# Fitting a nanobody to a bacterial DUF4326 protein

How does a binder grip a surface where greasy and charged side chains sit side by side? This site on a bacterial DUF4326 domain-containing protein mixes exposed hydrocarbon with acids and bases, so a partner has to cover the first while finding suitable company for the rest.

Target sequence: MIKIIKINKYKRLVNEYYIGRNFGNLEGSVLGNKFKINRDGDRKEVIEKYRKWLWKEVKKKEGKVWNELMMLVKEVKAGKDIYLSCWCKPLECHGDVIKSCIEWLIKEGH

Starting nanobody: QVQLVESGGGLVQAEGSLRLSCLVSGDISFYGNKGWYRQAPGKQREFVARIDHDDIITYADSVRGRFTISKDNSKKTLYLQMGSLQPEDTAVYYCRLKIIRAYWGQGTQVTVSS

The target presents a helical stretch from Lys64 to Glu75, a strand carrying Tyr17, and a loop that includes Glu27 through Val30. Numbering is sequential along each chain and follows no antibody scheme. Every substitution is made in the nanobody's parent sequence, meaning the best design so far. All structures and outcomes here come from modelling, and none has been checked by experiment.

## Tyr31Phe

Problem: Would Tyr31Phe, in CDR1, tighten or loosen the predicted grip?

Solution: Loosen it. The parent's tyrosine rests against target Val30, Lys64 and Asn67 and hydrogen-bonds to the Glu68 backbone. Phenylalanine keeps the ring without the hydroxyl, suggesting that a polar group matters here, but the variant yields no reliable pose to confirm this.

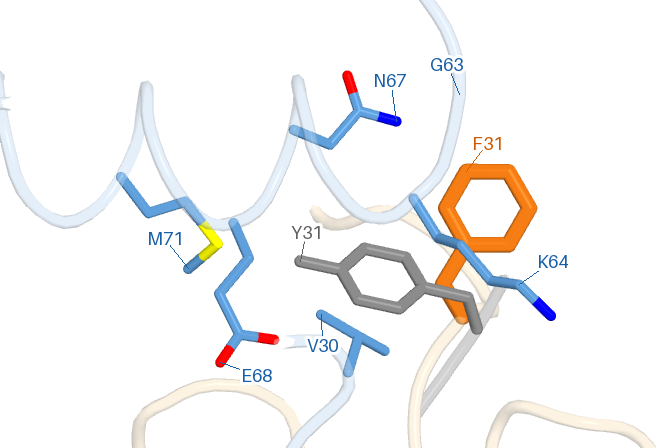
Tyr31Phe near target Val30, Lys64, Asn67 and Glu68, with the old side chain gray, the new one orange and target residues blue. Only one of the repeated predictions is pictured each time, with dashes for its possible hydrogen bonds; the text follows the consensus of the predictions, so the two can differ.

## His53Thr

Problem: How does His53Thr, in CDR2, change predicted binding?

Solution: It erodes it. The histidine lies against target Ser29 and Val30, while its backbone hydrogen-bonds to target Lys64. Threonine may be too short to cover that loop, although its placement is uncertain.

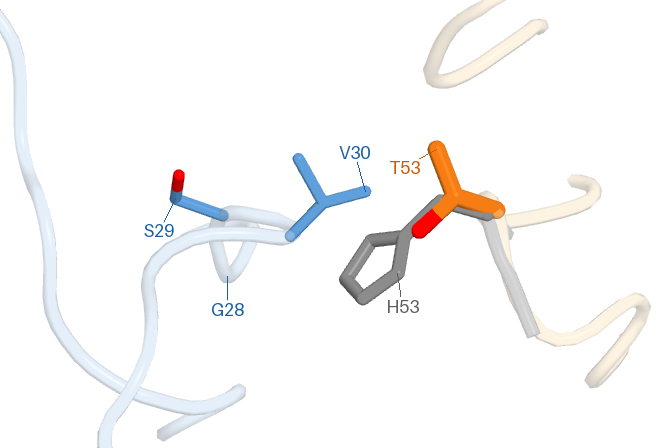
His53Thr beside target Gly28, Ser29 and Val30.

## Tyr31Arg

Problem: Is Tyr31Arg predicted to give a stronger binder, a weaker one, or no change?

Solution: A weaker one. Arginine can donate hydrogen bonds, but it replaces a compact ring with a flexible, charged chain near target Lys64. Shape or repulsion could be responsible; the model settles on no convincing arrangement.

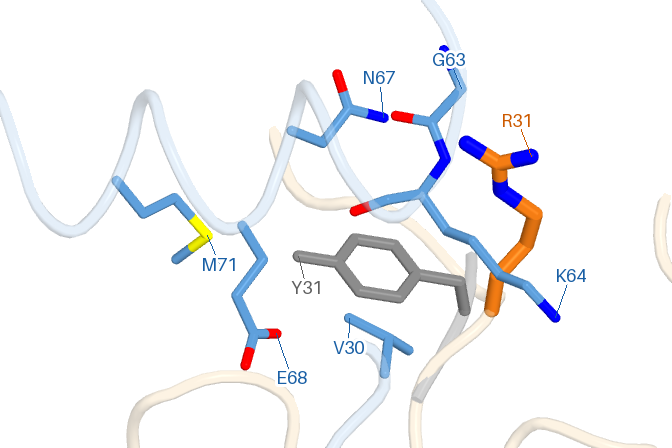
Tyr31Arg laid onto the parent's pose, near target Lys64, Asn67 and Glu68.

## Ile100Asn

Problem: Where does the CDR3 variant Ile100Asn land relative to the parent in predicted binding?

Solution: Below it. The isoleucine nestles among target Tyr17, Glu68, Met71 and Leu72, a largely hydrophobic patch. Small, polar asparagine probably covers it poorly, though no dependable pose emerges.

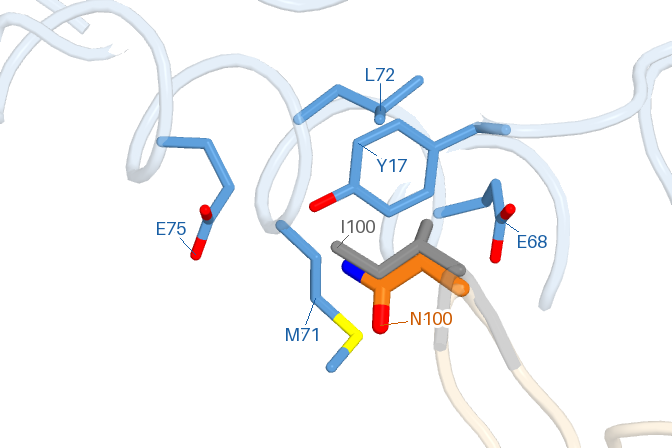
Ile100Asn among target Tyr17, Glu68, Met71, Leu72 and Glu75.

## Ile99Thr

Problem: What does Ile99Thr, in CDR3, do to predicted binding?

Solution: It strengthens it. Threonine, similarly branched but smaller and more polar, keeps isoleucine's contact with target Met71. Binder Tyr31 now also reaches Met71 and gives up its bond to the Glu68 backbone, though it still hydrogen-bonds to that residue. The smaller neighbour may let it settle differently. Ile99Thr joins the parent sequence.

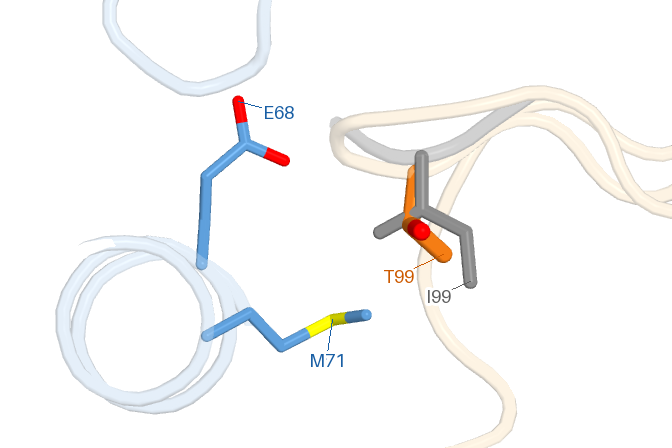
Ile99Thr beside target Glu68 and Met71.

## Tyr31Ala

Problem: Would Tyr31Ala tighten or loosen the modelled grip?

Solution: Loosen it. Tyrosine now spans target Val30, Lys64, Asn67, Glu68 and Met71. Alanine touches only Lys64 and loses the hydrogen bond to Glu68, so a methyl group seems unable to stand in for the polar ring.

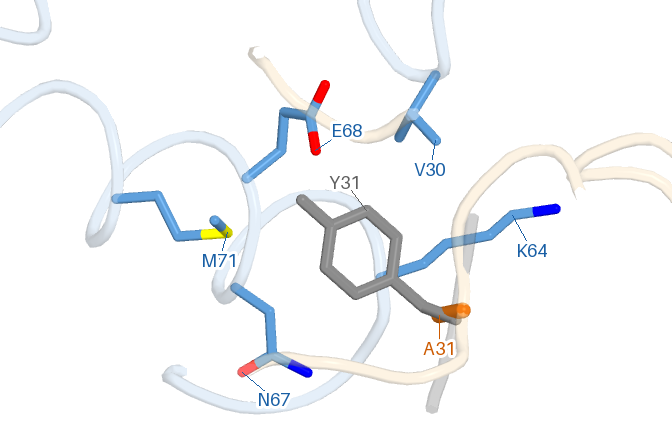
Tyr31Ala with target Val30, Lys64, Asn67, Glu68 and Met71.

## Tyr31Lys

Problem: How does Tyr31Lys change predicted binding?

Solution: It erodes it severely. Lysine could in principle pair with target Glu68, but the variant has no trustworthy pose. As with arginine, a flexible cation appears a poor replacement for a ring beside target Lys64.

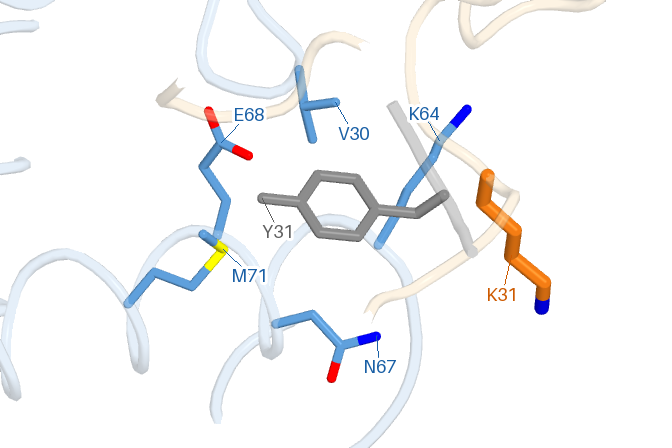
Tyr31Lys near target Lys64, Asn67 and Glu68.

## Arg96Ser

Problem: Is Arg96Ser, in CDR3, expected to give a stronger binder, a weaker one, or no change?

Solution: Essentially no change. Serine loses arginine's salt bridge to target Glu27 and makes no lasting contact of its own. However, binder Arg50 forms a salt bridge to that glutamate and binder Tyr37 adds a hydrogen bond, which may compensate. The parent keeps Arg96.

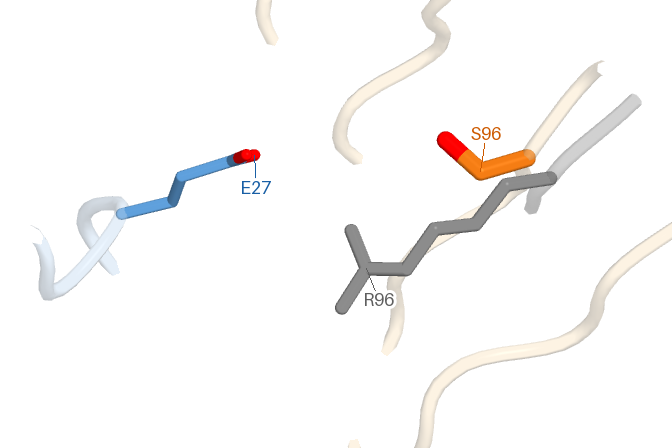
Arg96Ser beside target Glu27.

## Lys98Gln

Problem: Where does the CDR3 variant Lys98Gln land against the parent in predicted binding?

Solution: On par. Glutamine leans on target Glu27 as lysine does, and binder Tyr37 and Arg50 again engage the carboxylate. With other partners available, a charge at position 98 seems dispensable. The substitution is not kept.

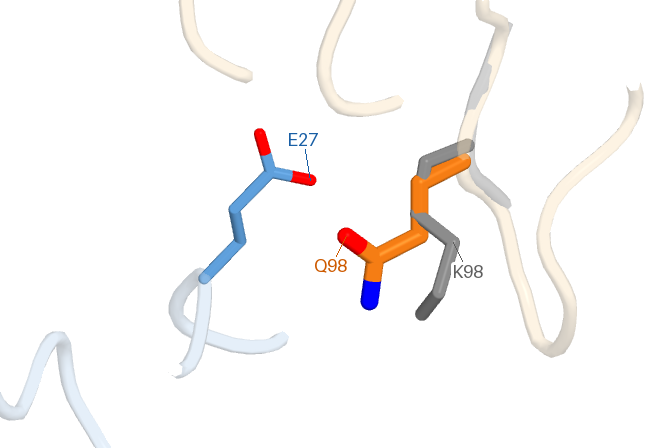
Lys98Gln beside target Glu27.

## Lys34Pro

Problem: What does Lys34Pro, in CDR1, do to predicted binding?

Solution: Nothing notable. Neither side chain makes sustained contact with the target, and the model apparently tolerates proline's backbone constraint. The parent keeps its lysine.

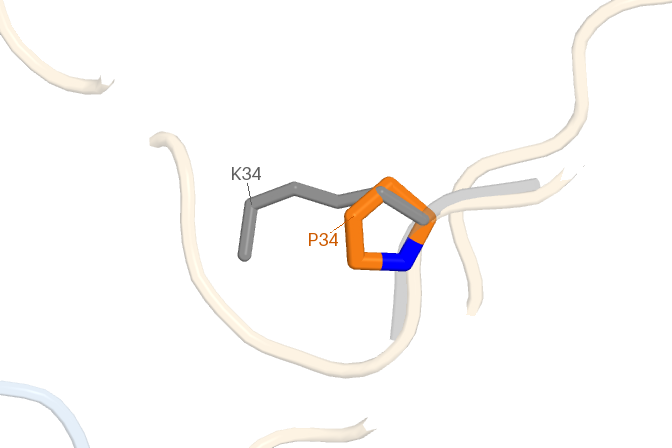
Lys34Pro, with no target residue close enough to draw.

## Ile100His

Problem: Would Ile100His tighten or loosen the predicted grip?

Solution: Neither, likely. Histidine retains isoleucine's packing against target Tyr17, Met71 and Leu72. It adds a hydrogen bond to Glu75 and another from its backbone to Glu68, while binder Thr99 loses touch with Met71. Gains and losses may cancel, and Ile100 stays.

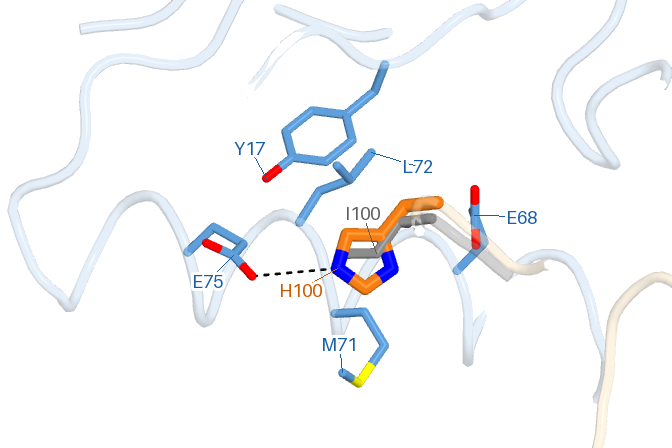
Ile100His among target Tyr17, Glu68, Met71, Leu72 and Glu75.

## Ile100Gly

Problem: How does Ile100Gly change modelled binding?

Solution: It erodes it. Glycine offers a backbone hydrogen bond to target Glu68 but none of isoleucine's packing, and binder Tyr31 slips off target Met71. Taken with asparagine and histidine, this suggests that position 100 needs enough bulk to cover the patch, and tolerates polarity if it has that.

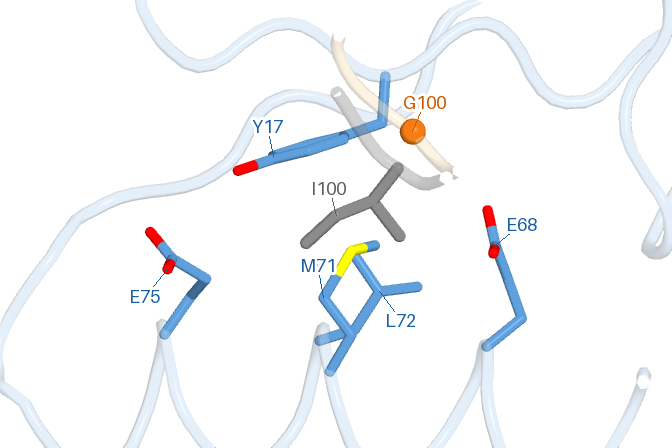
Ile100Gly with target Tyr17, Glu68, Met71, Leu72 and Glu75.

## Tyr31His

Problem: Is Tyr31His predicted to give a stronger binder, a weaker one, or no change?

Solution: A stronger one. Histidine gives up tyrosine's contacts with target Val30 and Met71 but still lies against Lys64, Asn67 and Glu68, keeping a hydrogen bond to the last. The backbone of binder Ile100 also gains a bond to Glu68. A smaller polar ring may fit this helix more comfortably. Tyr31His enters the parent sequence.

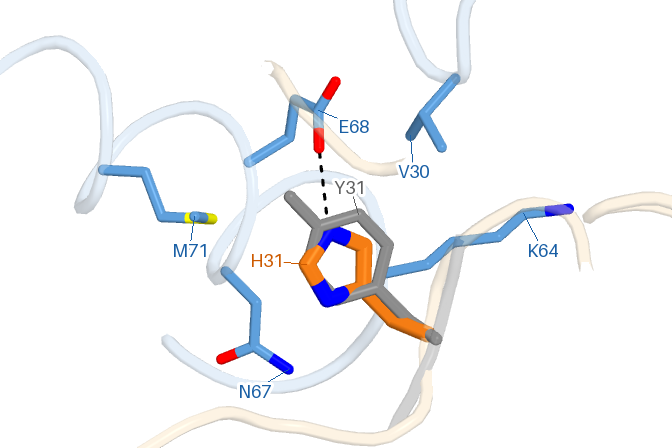
Tyr31His with target Val30, Lys64, Asn67, Glu68 and Met71.

## His31Glu

Problem: Where does His31Glu land relative to the parent in predicted binding?

Solution: Far below it. Glutamate hydrogen-bonds to target Asn67 and the Lys64 backbone but loses histidine's bond to Glu68. Binder Ser29 forfeits its own bond to Asn67, while binder Asn33 gains contact with target Glu27. Losing the ring and placing an acid near Glu68 probably outweigh the new contacts.

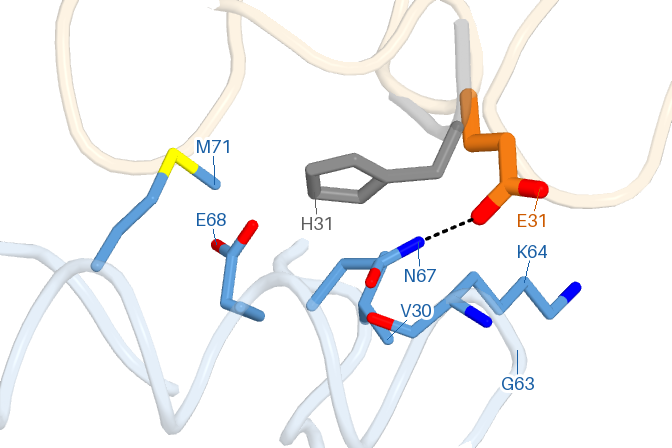
His31Glu near target Lys64, Asn67 and Glu68.

## Arg96Lys

Problem: What does Arg96Lys do to predicted binding?

Solution: It strengthens it. Lysine preserves the salt bridge to target Glu27, and binder Asn33 and framework Tyr37 both gain hydrogen bonds to that residue. The slimmer cation may leave room for these neighbours while keeping the direct pairing that serine loses. Arg96Lys is carried forward.

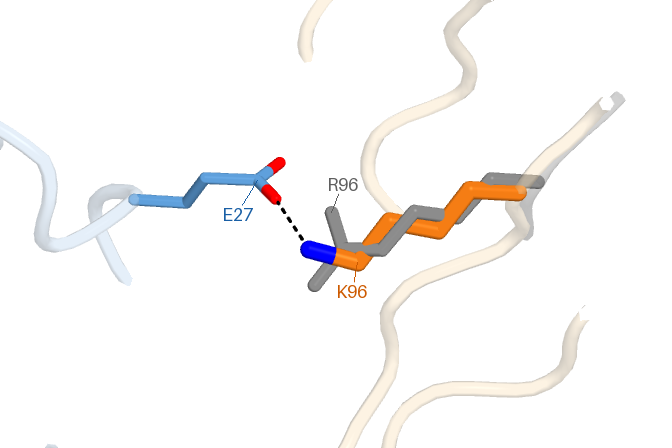
Arg96Lys beside target Glu27.

## Asp52Arg

Problem: Would Asp52Arg, in CDR2, tighten or loosen the predicted grip?

Solution: Loosen it sharply. The aspartate only grazes target Asn22, and the variant has no reliable pose, so the contacts do not explain the drop. A larger, oppositely charged side chain might disturb CDR2 itself.

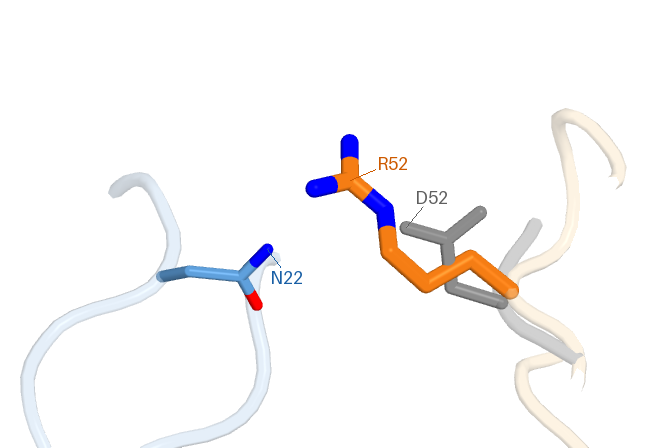
Asp52Arg laid onto the parent's pose, near target Asn22.

## Thr99Lys

Problem: How does Thr99Lys change predicted binding?

Solution: It erodes it. Lysine keeps threonine's contact with target Met71 and adds a hydrogen bond to Asn67. Meanwhile binder Ser29 and His31 stop packing against Asn67, and His31 loses its bond to Glu68 and touches target Gly63. The long side chain seems to displace CDR1, so Thr99 stays.

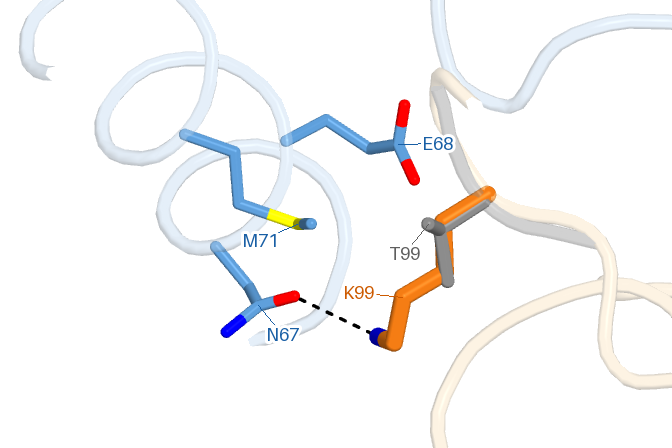
Thr99Lys beside target Asn67, Glu68 and Met71.

## What this target wants from a binder

The best design is Tyr31His + Arg96Lys + Ile99Thr. It is predicted to bind far better than the starting nanobody, with moderate confidence in the modelled interface.

Final sequence: QVQLVESGGGLVQAEGSLRLSCLVSGDISFHGNKGWYRQAPGKQREFVARIDHDDIITYADSVRGRFTISKDNSKKTLYLQMGSLQPEDTAVYYCKLKTIRAYWGQGTQVTVSS

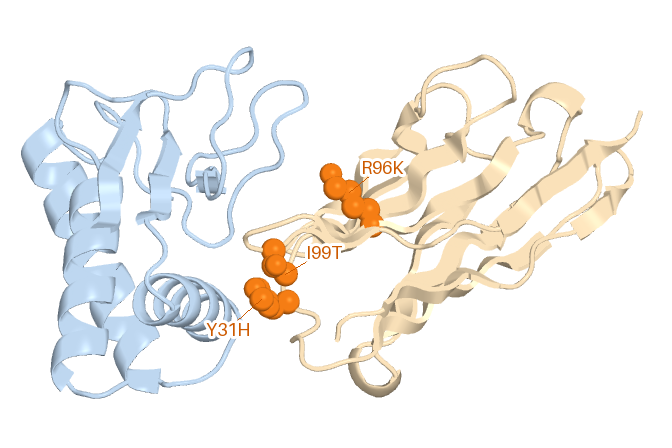
The final complex, with the target pale blue, the binder pale orange and the side chains that differ from the start as orange spheres.

Along the target's helix, the predictions favor a ring that can hydrogen-bond at binder position 31, with histidine ahead of tyrosine. Position 99 suits a compact threonine against target Met71. Position 100 needs enough bulk to cover target Tyr17, Met71 and Leu72, which isoleucine and histidine both supply.

At the target's loop, they favor surrounding Glu27 with binder Lys96, Asn33 and Tyr37, and keeping binder His53 against target Ser29 and Val30. Binder Asp54 and Arg101 form salt bridges to target Lys64 and Glu75 respectively, and binder Ser29 hydrogen-bonds to target Asn67, though no variant probes those three positions.

The predictions argue against alanine, phenylalanine, arginine, lysine or glutamate at binder position 31, arginine at 52, threonine at 53, lysine at 99, and glycine or asparagine at 100. Above all, they disfavor winning a new hydrogen bond at the expense of a neighbour's contacts with the helix.